Mutating a nanobody against a winged helix-turn-helix regulator

The binder covered an arginine-rich surface of a winged helix-turn-helix transcriptional regulator from Hyphomicrobiales, spanning helices, strands and a loop.

Target sequence: MDCVFKAISDPTRRHLLEQLRASAMTVNQMADHLPISRPAVSQHLRALREAQLVTVQNSGTRRVYMFNDAGFRHLQAWIETFSLRQDPGGGTEPVR

Starting nanobody: EVQLVESGGGLVQAGGSLRLSCVASGIPLGLNDMAWYRQPPGNERDWVATIEGSRTNYADSVKGRFTVSRDNAKNTLYLQMNSLEPEDTATYYCWDWDSEIWGQGTLVTVSS

In silico complex, binder last:
């Protein structure tokens, strides 16, 4: 839980997640669009990977990063405990 | 800037041993997934070994003879090569997938 909060607290990491949600990318592809170095992008991705918000796939010498929603599972559940309205079990009438 | 510098290659007789080193700058080796590759003369680069955290994997041709390790305090990746065979003759490279930069490599020649 703390790992996910730390990971998403950074605006750059939130931006990277949005890019990766849209398409899988290499570090070079992500860095081409940012005013930060490749090592800095790689460091951000390690934080996101530790939070289970990104995964990697190797194809030979190429590594592609992808968004992974597993890291949000506990956060989503915790956020839902603060809901003042229950998810529909099937029967809440619309209010006119 | 990321740099990877390989060293420790040389001429060795079959059955001998060498330890290769790869010194990294610009990345913390202990946090990255790293690999060793080799390029035999006139051939393409072949995967040799991978280290991911504490897990290691080896190509079948080197299992039991080669060991990959790292020393995080020195930011250095190692390849211990034992029971060397002439077929191990190649230029050896370390690799970091994120940086996508090859070093110069270090030549290992194993004579009969």
């Amino acid at each position: 839980m703390d790992c996910v909060f730390k990971a998403i607290s950074d605006p750059t990491r939130r931006h990277l997640l949005e890019q990766l949600r849209a398409s899988a990318m290499t570090v070079n592809q992500m860095a081409d669009h940012l005013p930060i170095s490749r090592p800095a992008v790689s460091q951000h991705l390690r934080a996101l990977r530790e939070a289970q918000l990104v995964t990697v796939q190797n194809s030979g010498t190429r590594r592609v990063y992808m968004f992974n929603d597993a890291g949000f599972r506990h956060l989503q559940a915790w956020i839902e405990t603060f809901s003042l309205r229950q998810d529909p079990g099937g029967g809440t009438e619309p209010v006119r | 800037e990321v740099q990877l510098v390989e060293s420790g290659g040389g001429l060795v007789q079959a059955g001998g041993s060498l330890r290769l080193s790869c010194v990294a700058s610009g990345i913390p080796l202990g946090l990255n997934d790293m690999a060793w590759y080799r390029q035999p003369p006139g051939n393409e680069r072949d995967w040799v070994a991978t280290i991911e955290g504490s897990r290691t994997n080896y190509a079948d041709s080197v299992k039991g003879r080669f060991t990959v390790s790292r020393d995080n305090a020195k930011n250095t990746l190692y390849l211990q090569m034992n029971s060397l065979e002439p077929e191990d003759t190649a230029t050896y490279y370390c690799w970091d997938w994120d940086s996508e930069i090859w070093g110069q490599g270090t030549l290992v020649t194993v004579s009969s």

Numbering ran sequentially along each chain, without an antibody scheme. At the start, binder L31 and D33 in CDR1 met target R46, R49 and R63. Binder W95 and W97 in CDR3, with framework Y37 and W102, gathered around target T61, while the rest of CDR3 reached target V27, N28, R38, S42 and Y65. All structures and binding changes were computed, and none was measured at the bench.

1. With E to H at position 52, in CDR2, the complex was predicted to form less readily. The glutamate had only grazed target N58 and R63, and the variant could not be placed reliably. Losing a negative charge near arginines may have mattered. The starting design remained the current lead.

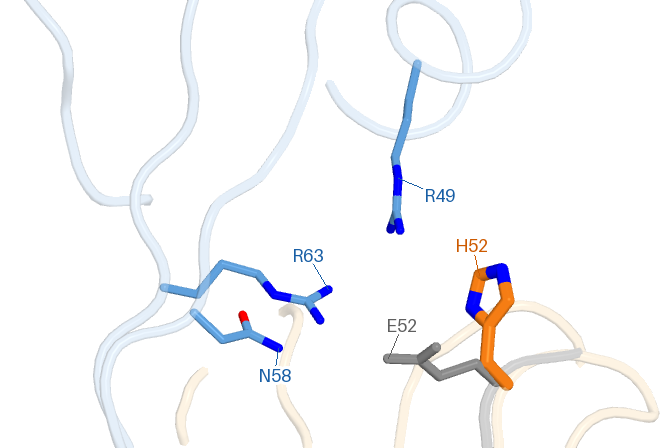
E to H at position 52, overlaid on the earlier pose near target R49, N58 and R63, with the old side chain gray, the new one orange and the target blue. Dashes in these pictures mark polar contacts in a single prediction; only those that persist from model to model count as bonds in the text.

2. The variant with W to F at position 97, S to N at 99 and E to R at 100 was predicted to engage the target less strongly than the current lead. These CDR3 residues had contacted the target's N58 to R63 stretch, R38 and N28, respectively. No dependable pose emerged to explain the setback, and the mutations were dropped.

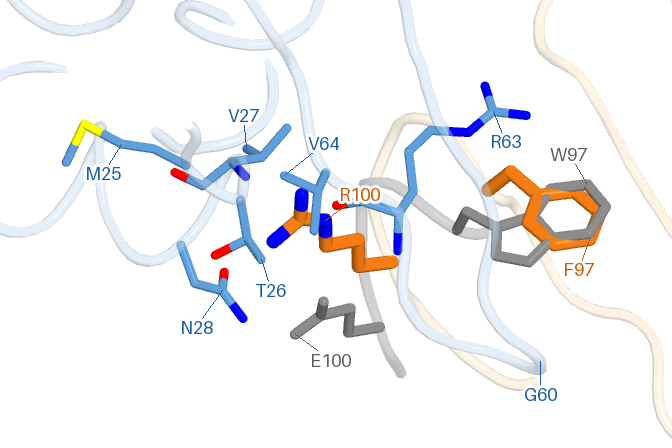
W to F at position 97 and E to R at 100, overlaid on the earlier pose near target N28, G60 and R63.

3. E to D at position 52, G to L at 53 and W to F at 97 probably made no net difference to predicted binding. Binder D52 formed salt bridges with target R49 and R63, and L53 lay against target R46 and R49. F97 kept target T61 and R63 but lost the tryptophan's N58 contact and hydrogen bond to the G60 backbone. Gains and losses may have cancelled, and the current lead stayed.

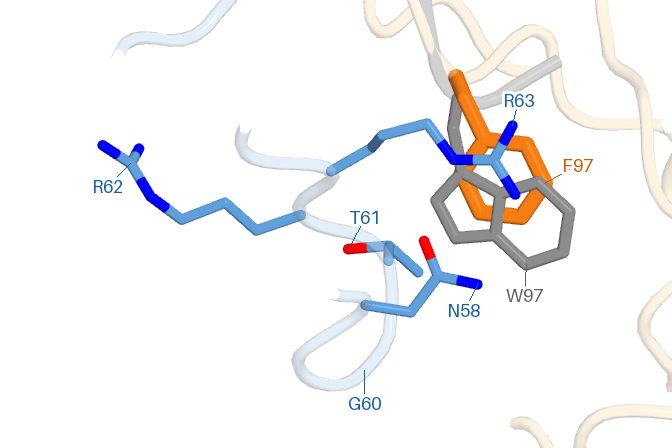
W to F at position 97, with target N58, G60, T61 and R63.

4. E to D at position 52, W to F at 97 and D to W at 98 favored binding in the model, and the variant became the current lead. Binder D52 again bridged target R49 and R63, while F97 rested on target T61, R62 and R63. W98 gave up the aspartate's hydrogen bonds to target S42 and Y65 but covered V27, R38, P39 and S42, its backbone bonding to N28 and R38. The contrast with trial 3 suggested that this broad ring helped, although position 53 also differed. Elsewhere, binder D33 lost target R49 but bonded to Y65, T50 bonded to target N58, and R55 came near the like-charged target R49.

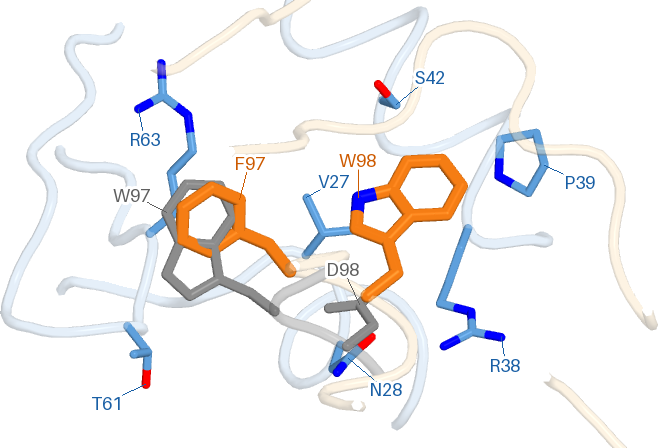
D to W at position 98 and W to F at 97, with the old binder overlaid near target V27, R38, P39 and T61.

5. After T to Q at position 50, D to S at 52 and F to I at 97, the complex was expected to form far less readily. Its geometry was uncertain, but a hydrogen bond to target N58, two salt bridges and an aromatic contact had all been disturbed at once. None of the mutations was kept.

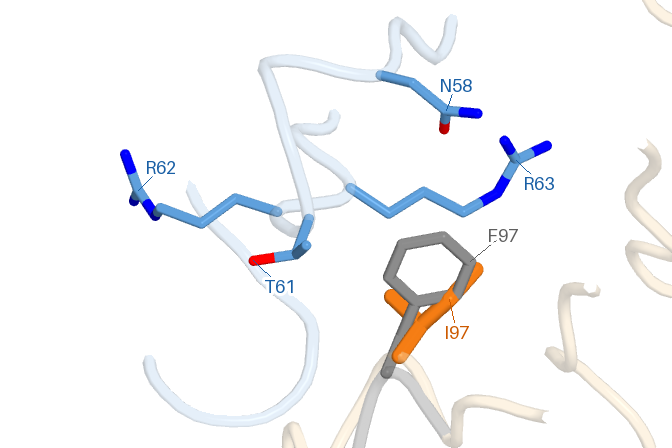
F to I at position 97, overlaid on the earlier pose near target T61, R62 and R63.

6. The variant carrying D to S at position 33, F to Y at 97 and S to G at 99 engaged the target far less strongly in the prediction and was set aside. It had no reliable pose. Serine could not replace binder D33's salt bridge to target R63, and the tyrosine hydroxyl may have fitted poorly. Binder S99 had only brushed target R38.

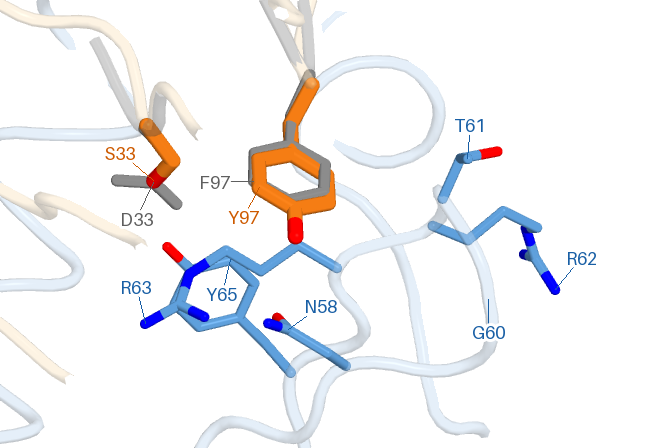
F to Y at position 97 and D to S at 33, overlaid on the earlier pose near target T61, R63 and Y65.

7. N to Y at position 32, D to S at 52 and W to D at 98 probably impaired binding severely, by the model's estimate, and were discarded. Binder N32 had made no steady contact, so the lost D52 charge and W98 ring seemed likelier causes, though no trustworthy pose confirmed this.

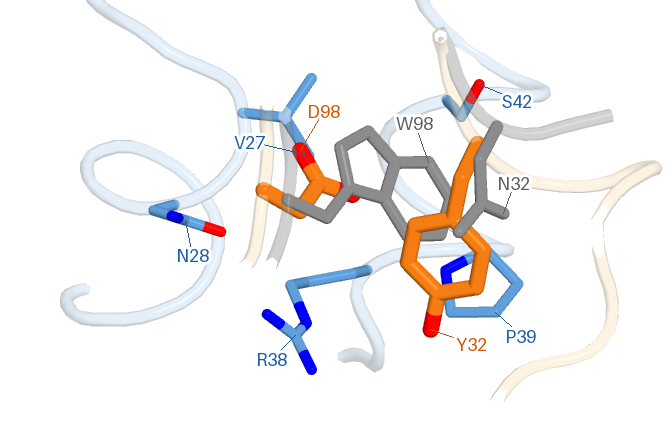
W to D at position 98 and N to Y at 32, overlaid on the earlier pose near target V27, R38 and P39.

8. D to S at position 52, G to N at 53 and F to S at 97 strongly disfavored predicted binding, leaving the current lead in place. The variant's placement was unresolved. Binder G53 had hardly reached target R46, but the two serines removed a charge and a ring that had both met target R63.

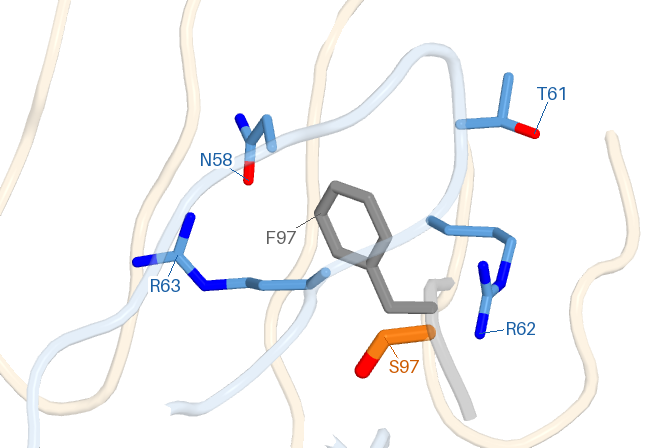
F to S at position 97, overlaid on the earlier pose near target T61, R62 and R63.

9. With L to I at position 31, D to Y at 33 and D to S at 52, the complex was predicted to form much less readily, and the variant was dropped. Binder L31 had leaned on target R46, and both aspartates had paired with target R63. Removing two acids from this basic patch plausibly hurt, but no firm pose was obtained.

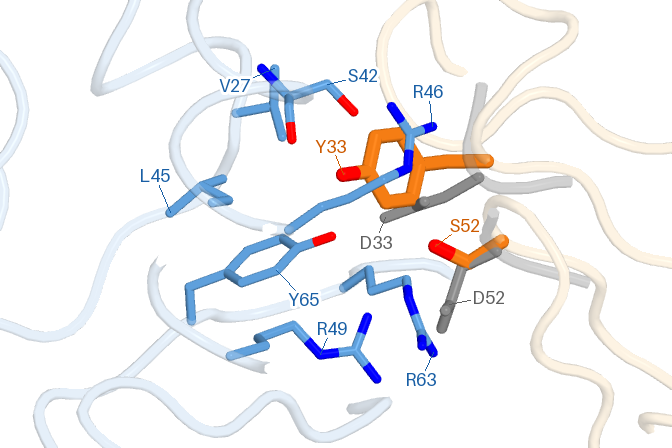
D to Y at position 33 and D to S at 52, overlaid on the earlier pose near target R49, R63 and Y65.

10. The variant with P to I at position 28, D to E at 52 and W to D at 98 was computed to engage the target less strongly and was not kept. Binder P28 had lacked steady contacts, and the other mutations restored starting residues, surrendering the ring and perhaps the salt bridges. The resulting pose was too uncertain to check.

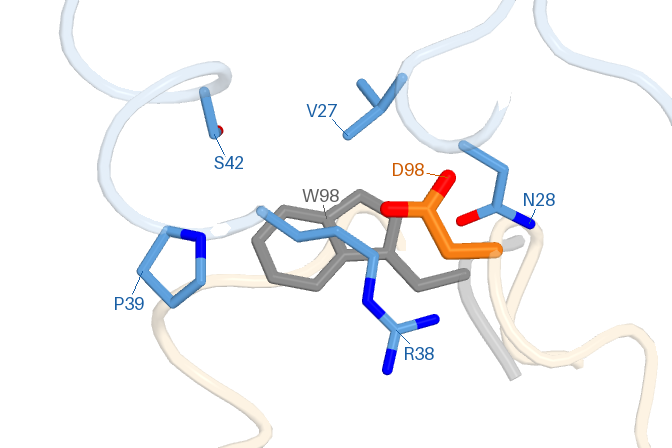
W to D at position 98, overlaid on the earlier pose near target V27, R38, P39 and S42.

11. N to E at position 57 probably improved binding, according to the model, and entered the current lead. The asparagine in CDR2 had made no lasting contact, whereas the glutamate formed a salt bridge with target R63. As a lone mutation, it pointed to the value of another acid within reach of that arginine.

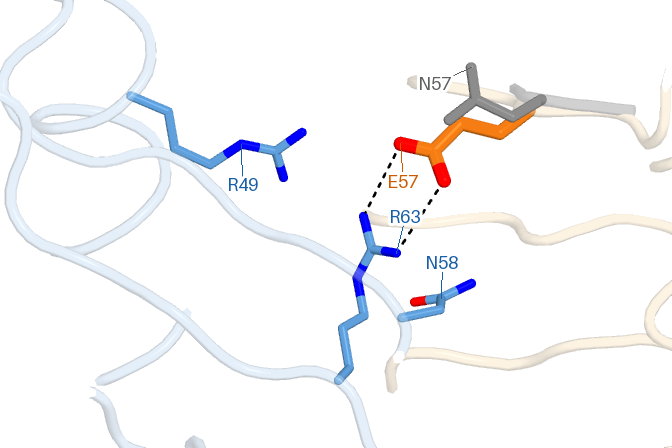
N to E at position 57, with target R49, N58 and R63.

12. G to L at position 53, R to W at 55 and S to N at 99 favored modelled binding and were all carried forward. Binder L53 settled against target Q43 and R46. W55 spread over target R46, R49 and E50, replacing a positive charge that had probably repelled R49. Binder N99 hydrogen-bonded to target R38, and the unchanged S54 to target R46. No single mutation could be credited.

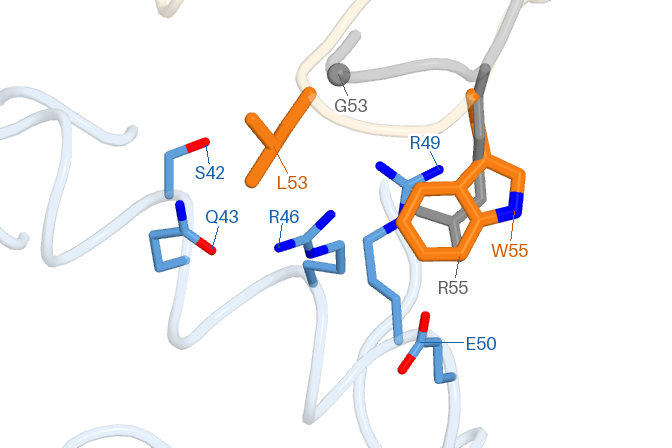
R to W at position 55 and G to L at 53, with target Q43, R46, R49 and E50.

13. With L to W at position 53, S to V at 54 and E to D at 57, the complex was expected to form far less readily, so the current lead stood. Binder W53 touched target R46 and E50 but left Q43, and V54 lost the serine's bond to target R46. D57, one carbon shorter than glutamate, apparently could not reach target R63.

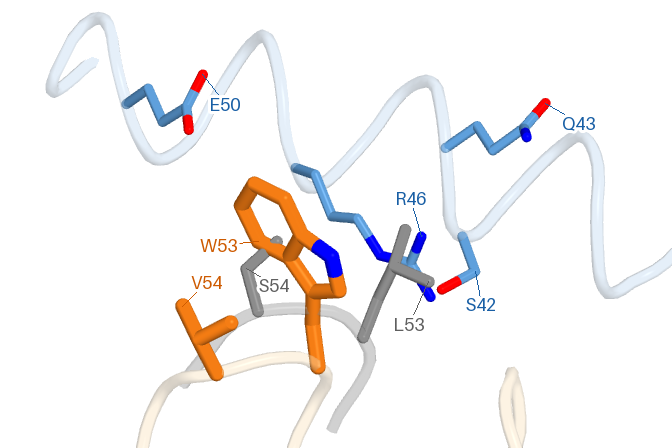
L to W at position 53 and S to V at 54, with target Q43, R46 and E50.

14. The variant with N to H at position 32, S to G at 54 and E to R at 100 was predicted to engage the target more strongly and became the current lead. Binder E100 had by then lost steady contact, whereas R100 hydrogen-bonded to target T61, including its backbone. Neither H32 nor G54 held the target, so the serine's bond to target R46 seemed dispensable. The arginine was a plausible contributor but was not tested alone.

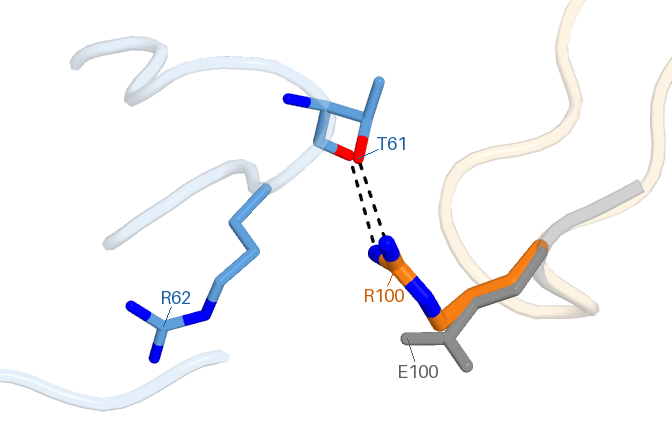
E to R at position 100, with target T61 and R62.

15. W to D at position 98 probably impaired binding greatly in the model and was rejected. Of the tryptophan's contacts with target V27, N28, R38, P39 and S42, only the backbone bond to N28 survived. Binder N99 and R100 also lost hydrogen bonds. This single mutation suggested that covering the patch mattered more than offering an acid near target R38.

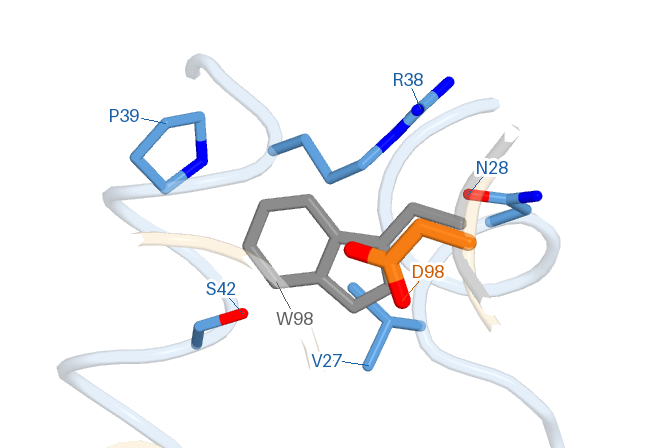
W to D at position 98, with target V27, N28, R38, P39 and S42.

16. D to E at position 33, L to P at 53 and F to I at 97 heavily disfavored predicted binding and were not retained. Binder E33 preserved the contacts with target R63 and Y65, but P53 merely skimmed target S42 and R46. I97 met only target R63, where the ring had also covered N58, T61 and R62. Reduced packing was the likely cost.

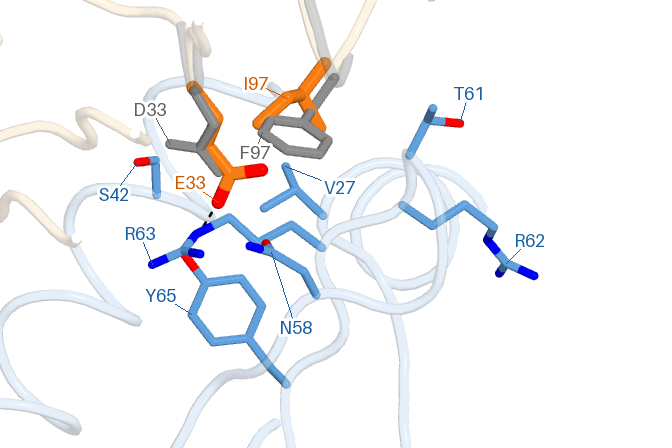
F to I at position 97 and D to E at 33, with target N58, T61, R63 and Y65.

17. After D to N at position 52, L to F at 53 and F to L at 97, the complex was computed to form much less readily, and the current lead was unchanged. No credible pose resulted. Asparagine resembled aspartate in shape but lacked the charge for target R49 and R63, while leucine offered no flat ring to target T61.

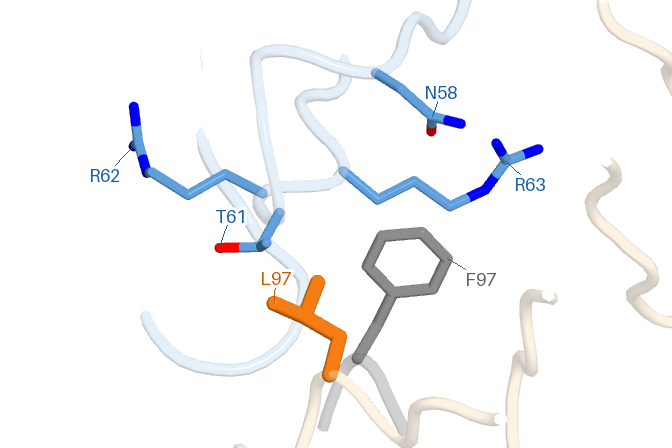
F to L at position 97, overlaid on the earlier pose near target T61, R62 and R63.

18. The variant with W to S at position 95 was predicted to engage the target far less strongly and was discarded. The tryptophan had pressed against target T61 and hydrogen-bonded to its backbone. Serine was presumably too small for this role, although without a settled pose an effect on the binder's own structure remained possible.

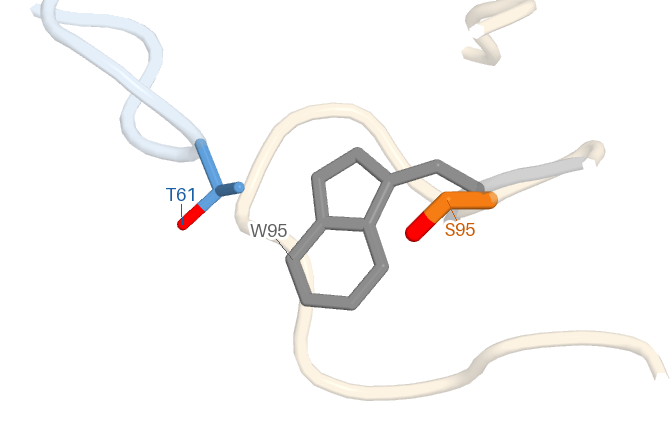
W to S at position 95, overlaid on the earlier pose near target T61.

19. D to S at position 33, E to Y at 57 and R to N at 100 probably impaired binding sharply, as modelled, and were dropped. The variant could not be positioned with confidence. It removed two acids beside target R63 and the arginine that had bonded to target T61, so the loss could not be assigned to one mutation.

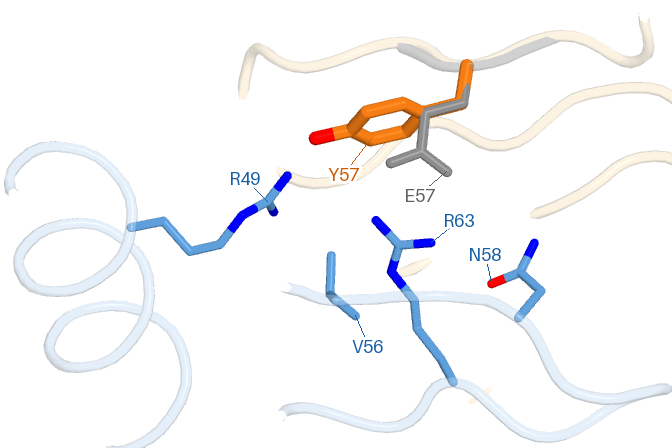
E to Y at position 57, overlaid on the earlier pose near target R49, N58 and R63.

The best design was that of trial 14, combining the mutations of trials 4, 11, 12 and 14. It had a confidently modelled interface and was predicted to bind far better than the start.

Final nanobody: EVQLVESGGGLVQAGGSLRLSCVASGIPLGLHDMAWYRQPPGNERDWVATIDLGWTEYADSVKGRFTVSRDNAKNTLYLQMNSLEPEDTATYYCWDFWNRIWGQGTLVTVSS

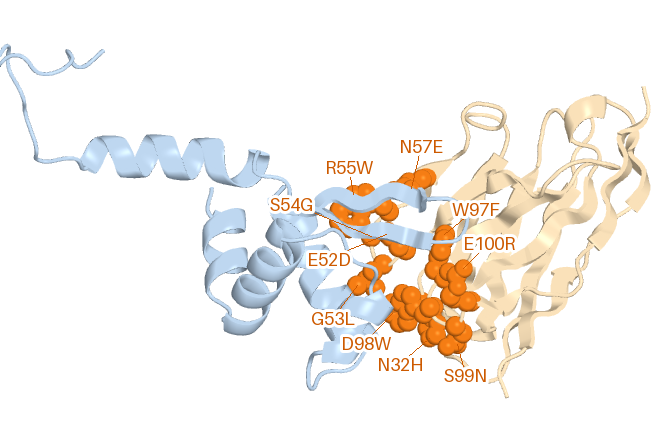
The whole final complex, with the target pale blue, the binder pale orange and side chains that differ from the start as orange spheres.

The predictions favored acids facing the target's arginines: binder D52 for R49 and R63, the longer E57 for R63, and D33 beside R63 and Y65. They also favored aromatic cover, with binder W98 over target V27, R38, P39 and S42, and W95 and F97 around the target's T61 loop. Single mutations supported E57, W95 and W98 most directly. Binder L53 and W55 along the target's R46 helix, and hydrogen bond donors at 99 and 100 for target R38 and T61, were favored only within combinations. The modelled results argued against shrinking the tryptophans at 95 and 98 and, less directly, against losing the ring at 97, removing the acids at 33 and 52, or shortening the one at 57.